Mutating a minibinder against peptide methionine sulfoxide reductase

The target is peptide methionine sulfoxide reductase, possibly a single domain of it. The site spans several strands and their neighbouring loops, and mixes aromatic, aliphatic and charged side chains.

Target sequence: MPGTMTAGGKTLPSIQATFEDALAKLPDGDIDGHFGNRPWGVTVKRSEDGKRIWLYGEELSGTDIVSFNLYRLAGPGPILKPCEMSSAKVIEFVLGFVPSTAKAASRP

Starting minibinder, 70 residues: GLKEKFERKFKELVEKKGMSPTRAKQYLIQEAAFDEMEENPNMTEEEYDRLFEELKPLFRKVIEEYLARQ

Predicted starting complex, target first:
Amino acid sequence: MPGTMTAGGKTLPSIQATFEDALAKLPDGDIDGHFGNRPWGVTVKRSEDGKRIWLYGEELSGTDIVSFNLYRLAGPGPILKPCEMSSAKVIEFVLGFVPSTAKAASRP
Amino acid sequence: GLKEKFERKFKELVEKKGMSPTRAKQYLIQEAAFDEMEENPNMTEEEYDRLFEELKPLFRKVIEEYLARQ
């Protein structure tokens, strides 16, 4: 059962699908981008079978962070485990994070 | 072991990468949980919660020992 994955105030299946789609589009490794018009650095790690995902993000101009694991078992759907923060916070971050260009580490 | 591995990674993040102890803890606890899930791919939510509760005091102890030496 996907009892640990919640989204405040919205239809859960719709938000879950949108969240998973957004997360799936992020590449593995270090990603620069913006959230709330502020610069953030994000790291994504995925298991080889794609069933376990870890994301860590930090605000580059401040002190805020996002951190969670997501894993899936056949049938029950994804299990989202934020680190000392709400599920709503990490869902909103993933939905609103805008990665920089694919060459963000290159600055010619 | 695990404690020694965490000590090395924590010191590296704080001293060489300039992370705050709080950020380094958050980073490493989640990384450790991810690594344990790779060893136990059928881990249940209840098993994950138990793992996380066991990791927290271990990492807290390592951090406390580091700060006491500063």
């Amino acid at each position: 059962m996907p009892g640990t994955m919640t989204a405040g105030g919205k239809t859960l299946p719709s938000i879950q699908a949108t969240f998973e789609d957004a997360l799936a589009k992020l590449p593995d490794g270090d990603i620069d981008g913006h959230f709330g018009n502020r610069p953030w650095g994000v790291t994504v790690k995925r298991s080889e079978d794609g069933k376990r995902i870890w994301l860590y993000g930090e605000e580059l101009s401040g002190t805020d962070i996002v951190s969670f694991n997501l894993y899936r078992l056949a049938g029950p759907g994804p299990i989202l485990k934020p680190c000392e923060m709400s599920s709503a916070k990490v869902i909103e971050f993933v939905l609103g994070f805008v990665p920089s260009t694919a060459k963000a580490a290159s600055r010619p | 072991g695990l404690k020694e591995k965490f000590e090395r990674k924590f010191k590296e993040l704080v001293e060489k990468k300039g992370m705050s102890p709080t950020r380094a803890k958050q980073y490493l606890i989640q990384e450790a949980a991810f690594d344990e899930m790779e060893e136990n791919p059928n881990m249940t939510e209840e098993e994950y919660d138990r793992l996380f509760e066991e990791l927290k005091p271990l990492f807290r102890k390592v951090i406390e020992e580091y700060l006491a030496r500063q």

None of these binders has been made or assayed; all structures and effects on binding are computed.

The first variant, F34L in helix 2, is predicted to weaken binding. The binder's F34 lies against the target's K45, R46, S47, R52, I53 and W54, whereas the leucine variant cannot be placed reliably. A broad ring may fill this patch better. The starting sequence remains the working design.

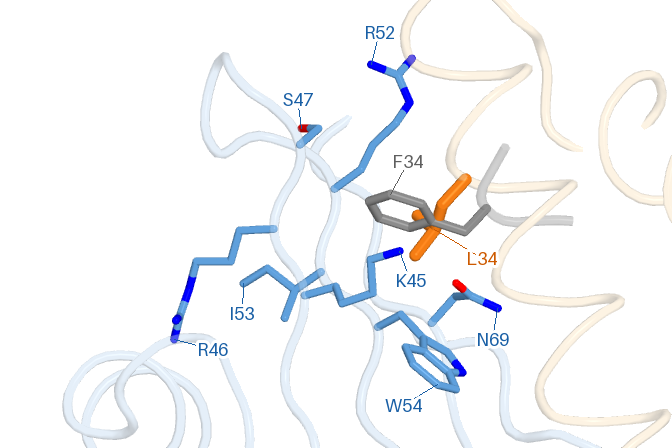
F34L is shown with the old side chain in gray, the new one in orange and target residues, including K45, R52 and W54, in blue. Throughout, dashed lines are the polar contacts of just the one model drawn; the text goes by what most predictions agree on, which may be fewer bonds.

Q30G, also in helix 2, is predicted to strengthen binding. Glutamine touches the target's W54, F68 and C83 and hydrogen-bonds to N69 and the K81 backbone. Glycine only bonds to N69 through its backbone, while the binder's K56 gains contact with target E84. Removing the side chain may let the helix settle more comfortably. Q30G is kept.

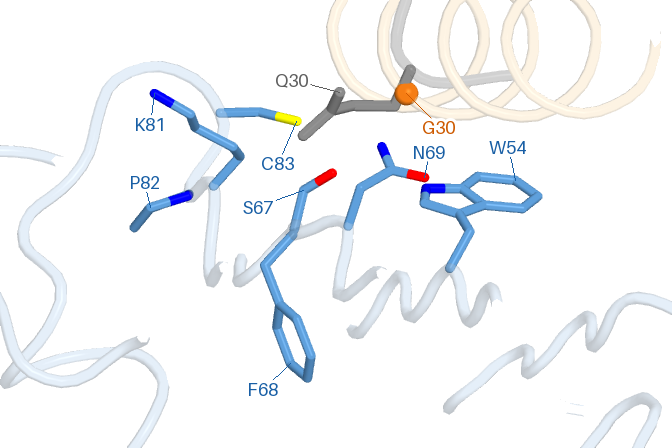
Q30G is shown with target W54, N69, K81 and C83.

Together, E31S and F34D in helix 2 weaken predicted binding. Serine still touches target W54, and aspartate forms salt bridges with target K45 and R52, but most of the ring's packing is gone. Charge pairing may be a poor substitute, though neither mutation is isolated. Both are dropped.

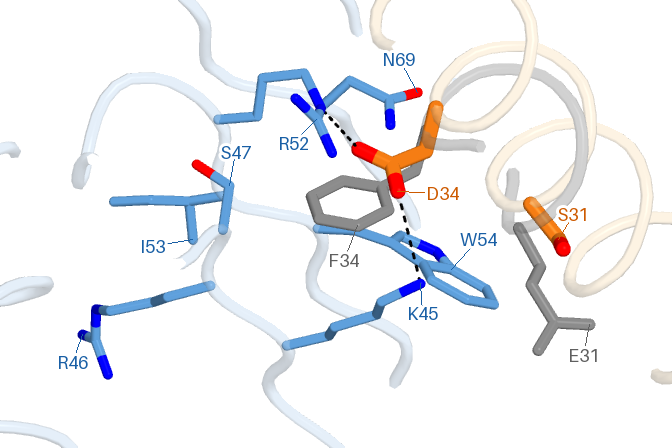
E31S and F34D appear beside target K45, R52 and W54.

R23V in helix 2 with E45H in helix 3 is predicted to weaken binding greatly and is set aside. Arginine pairs with target E58 and hydrogen-bonds to the backbone of E59 and G62, while glutamate pairs with target K81. The variant has no dependable placement, perhaps because both charged anchors are removed.

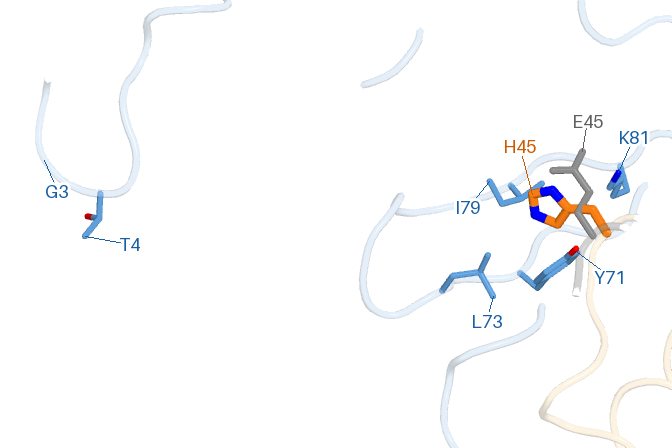
E45H is drawn with target G3, I79 and K81.

A large predicted weakening follows G30F with F34A, and neither is kept. The binding geometry becomes uncertain. Plausibly, the new ring crowds the spot where glycine meets target N69, while alanine leaves the patch around target R52 and W54 uncovered.

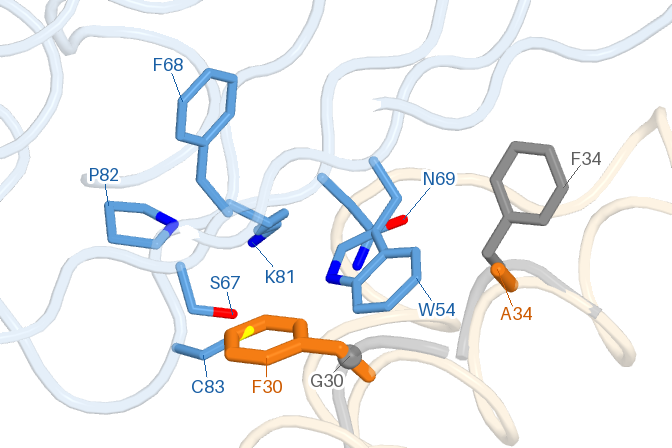
G30F and F34A are laid onto the earlier design's pose, near target W54, N69 and C83.

F34Q alone is predicted to weaken binding sharply, so phenylalanine stays. No trustworthy complex emerges, but a flexible amide seems unlikely to replace a flat ring against target W54 and the long side chains of K45 and R52.

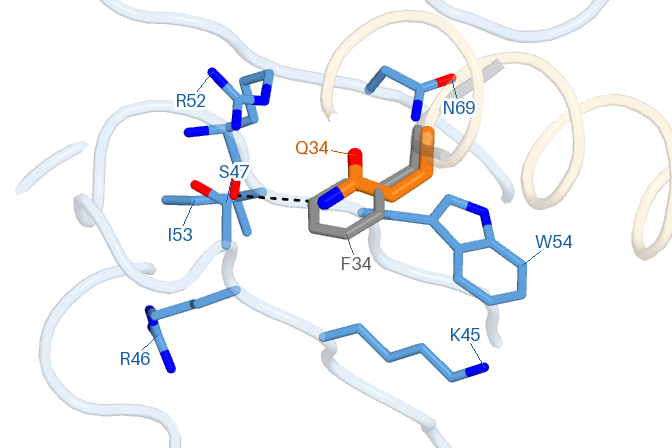
F34Q is shown among target K45, R52, I53 and W54.

Combining R23V with G30N greatly weakens predicted binding, and the pair is discarded. Valine cannot make arginine's hydrogen bonds to the target backbone, and asparagine adds bulk near target N69. Either could matter, since the variant's position is unresolved.

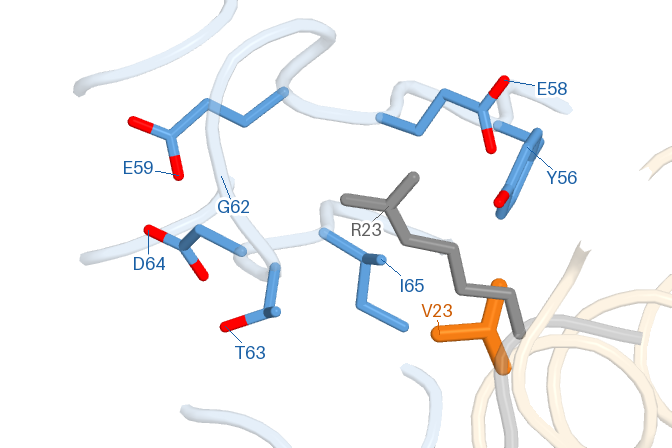
R23V appears with target E58, E59, G62 and I65.

M19I, in the loop before helix 2, and M37Y, within that helix, are predicted to weaken binding and are not kept. Binder M19 only grazes target Y56 and E58, while M37 rests against target R52, N69 and Y71. Without a reliable model of the new contacts, the cause stays open.

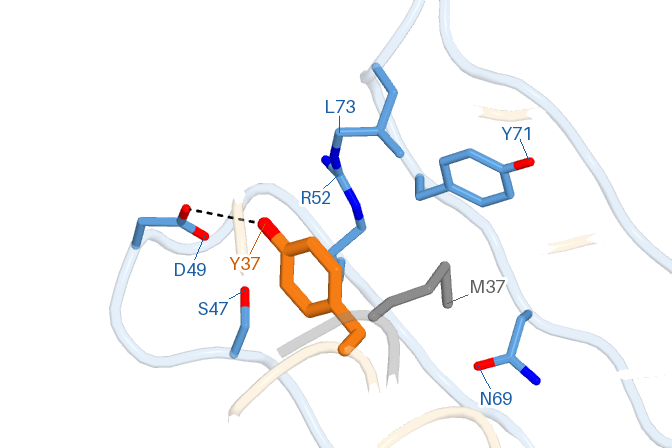
M37Y is drawn near target R52, N69 and Y71.

In helix 3, E45A, Y48A and D49T together weaken predicted binding. The salt bridges to target K81 give way to a threonine hydrogen bond, and the tyrosine's bond to target N69 disappears with most of its packing. A new contact between binder F52 and K81 apparently does not compensate. The working design is unchanged.

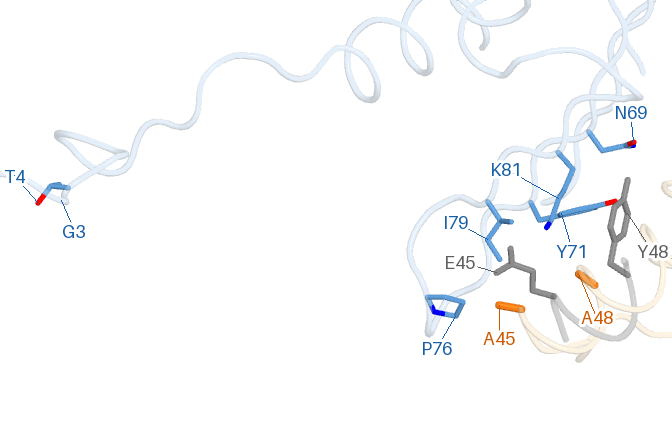
E45A and Y48A are shown with target N69, Y71, P76 and K81.

M19K in the loop with A33I in helix 2 is predicted to strengthen binding greatly, and both are carried forward. Lysine forms a salt bridge with target E58 as binder R23 loses its own. Position 33 only brushes target N69 before and after. The new charge pair is the more visible explanation, but its share is not isolated.

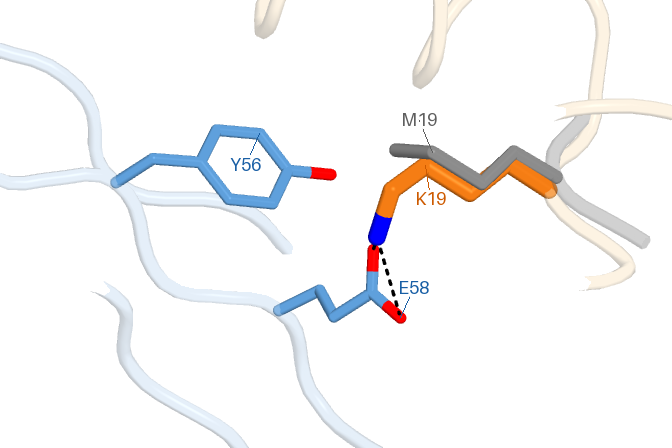
M19K appears beside target Y56 and E58.

Q26Y and M37Q in helix 2, with I63V in helix 3, strengthen predicted binding and join the working design. Tyrosine keeps glutamine's contact with target I65 and hydrogen bond to E84, and adds packing against C83, E84 and M85. Binder Q37 still meets target R52 and Y71, and position 63 makes no lasting contact. Wider coverage of the target loop may contribute.

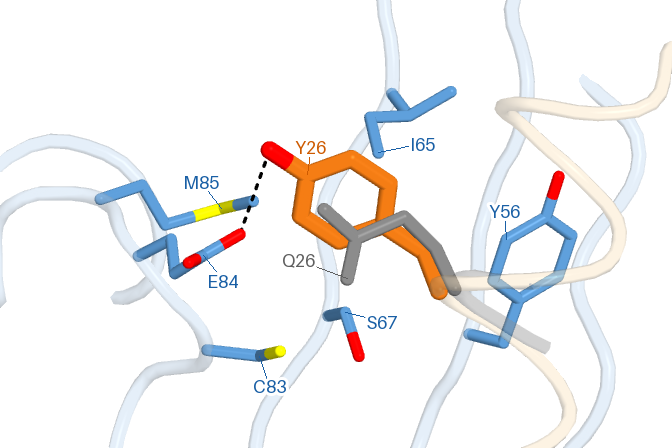
Q26Y is shown with target I65, C83, E84 and M85.

N42D, in the loop before helix 3, combined with Y48F is predicted to weaken binding greatly. Position 42 loses a faint contact with target L73. Phenylalanine stays against target Y71 and K81 but no longer reaches N69, suggesting a role for the hydroxyl. These small changes do not fully explain so large an effect. Neither mutation is kept.

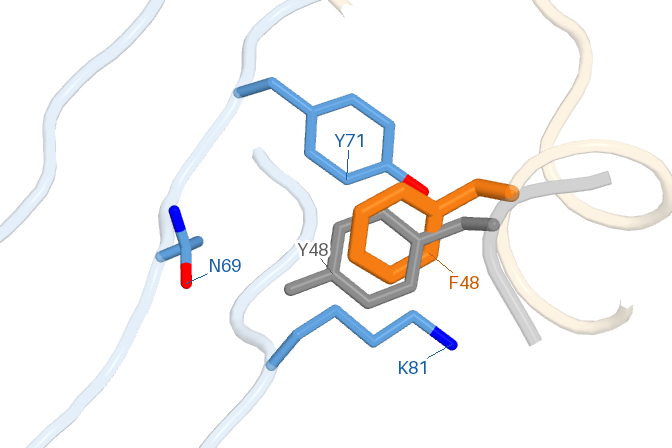
Y48F is drawn with target N69, Y71 and K81.

With T44F in that loop and K56R in helix 3, predicted binding weakens, and both are dropped. The new ring reaches target R52 and Y71, but arginine retains little of lysine's contact with target E84. Binder G30 also loses its bond to N69, and I29 and I33 lose packing, so the added contact may come at the expense of helix 2.

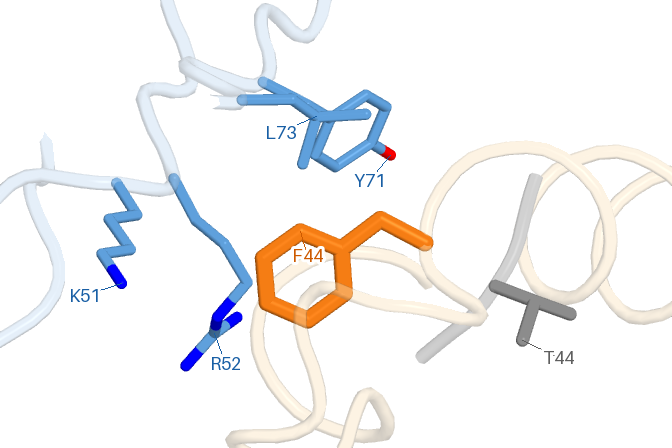
T44F is shown near target R52 and Y71, with the old binder laid onto the new pose.

R23K in helix 2 and F59M in helix 3 are predicted to strengthen binding and are kept. Lysine preserves packing with target E58, T63 and I65 and bonds to the backbone of E59 and G62, though no longer to that of T63 and D64. Position 59 has no persistent target contact. The contacts do not explain the gain.

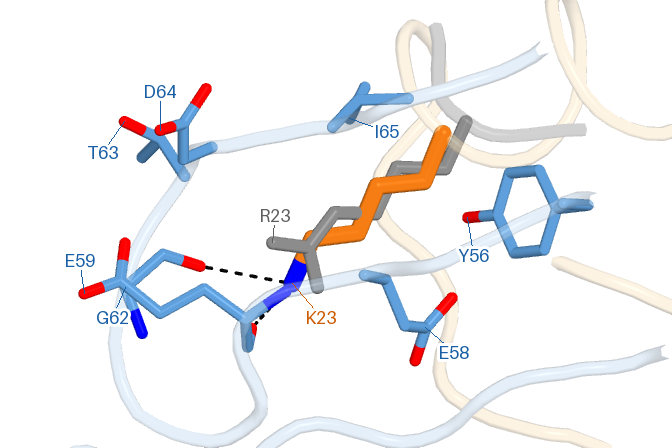
R23K appears among target E58, E59, G62, T63 and I65.

Pairing K19M with E45I weakens predicted binding severely. The salt bridges to target E58 and K81 vanish, the binder shifts, and its K23 leaves the E59 and G62 backbone for target T43 and Y56. The lost charges may help hold the binder in register, and the working design retains them.

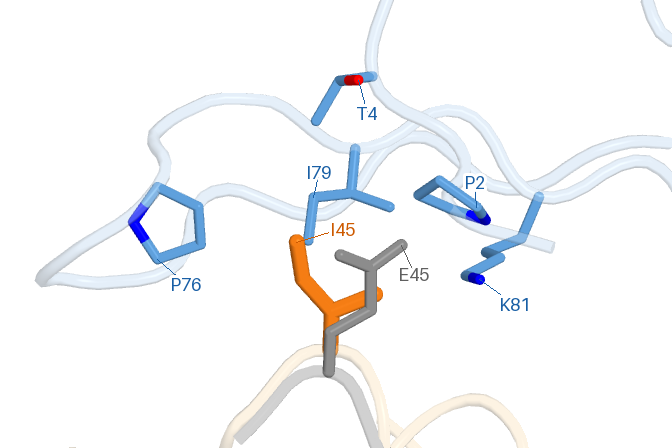
E45I is shown near target I79 and K81, with the old binder laid onto the new pose.

Y27T with F34L, both in helix 2, is predicted to weaken binding greatly and is rejected. Threonine keeps target W54 but loses T43 and Y56, while leucine loses R46 and W54. The salt bridge from binder K19 also goes. The smaller side chains probably cover the strands too sparsely.

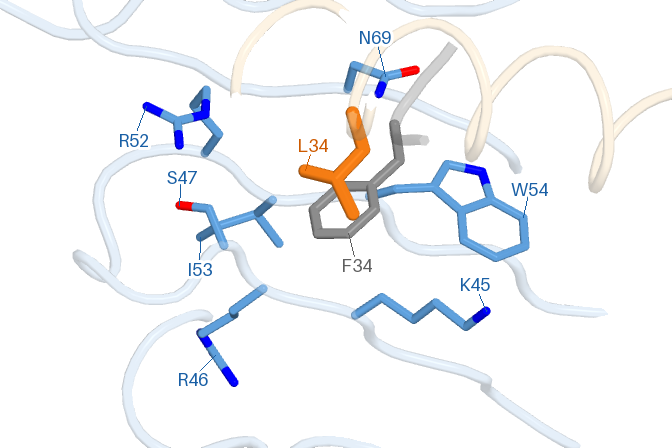
F34L is drawn against target K45, R52, I53 and W54.

E36A in helix 2 and F52Q in helix 3 strengthen predicted binding, and both are adopted. Position 36 has no stable target contact, and glutamine trades the ring's packing against target C83 for glancing contact with P82 and C83. Binder Y26 gains a hydrogen bond to target E84 in this comparison, but the reason for the improvement is unclear.

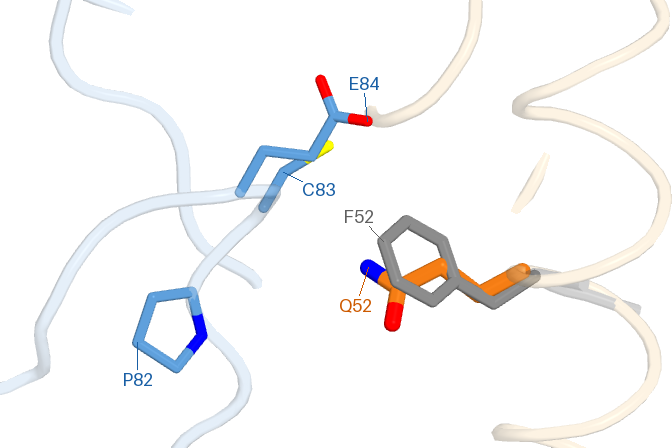
F52Q appears with target P82, C83 and E84.

At the same position, Q52R is predicted to weaken binding. Arginine adds a hydrogen bond to the target's P82 backbone, but binder I29 loses contact with C83, which may offset it. Glutamine stays.

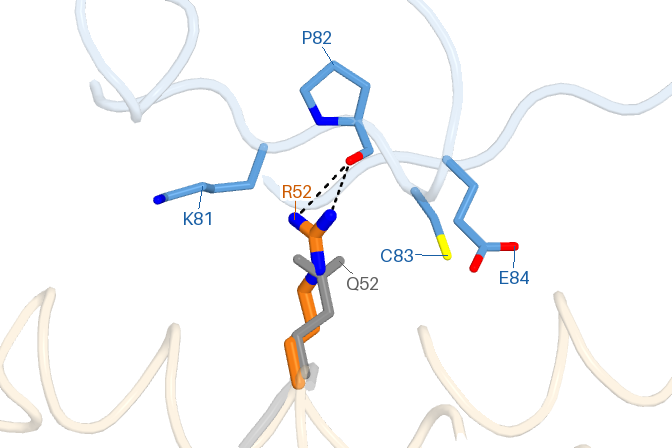
Q52R is shown beside target K81, P82 and C83.

The best design carries M19K, R23K, Q26Y, Q30G, A33I, E36A, M37Q, F52Q, F59M and I63V, and is predicted to bind far more strongly than the start.

Final sequence: GLKEKFERKFKELVEKKGKSPTKAKYYLIGEAIFDAQEENPNMTEEEYDRLQEELKPLMRKVVEEYLARQ

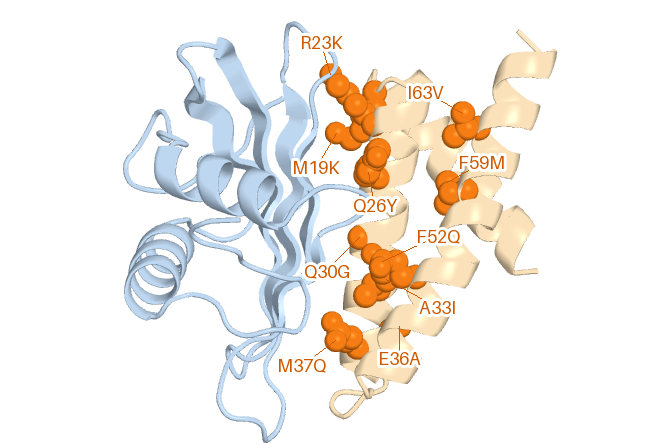
The final complex has the target in pale blue and the binder in pale orange, with side chains that differ from the start as orange spheres.

The predictions favor a binder that lays helix 2 across the target's strands, with glycine at 30 next to target N69 and phenylalanine at 34 against K45, R52 and W54. Single mutations support both choices, as they do glutamine over arginine at 52.

The other preferences rest on combined mutations and are less certain. They point to tyrosines at binder positions 26, 27 and 48, facing the target's loop around E84, its W54 and Y56, and its N69 and Y71, respectively. They also favor lysine at 19 for target E58, a long basic side chain at 23 for the E59 and G62 backbone, and acids at 45 and 49 for target K81. The changes to avoid, by these predictions, are adding bulk at 30, replacing these aromatics with smaller side chains and stripping away the flanking charges.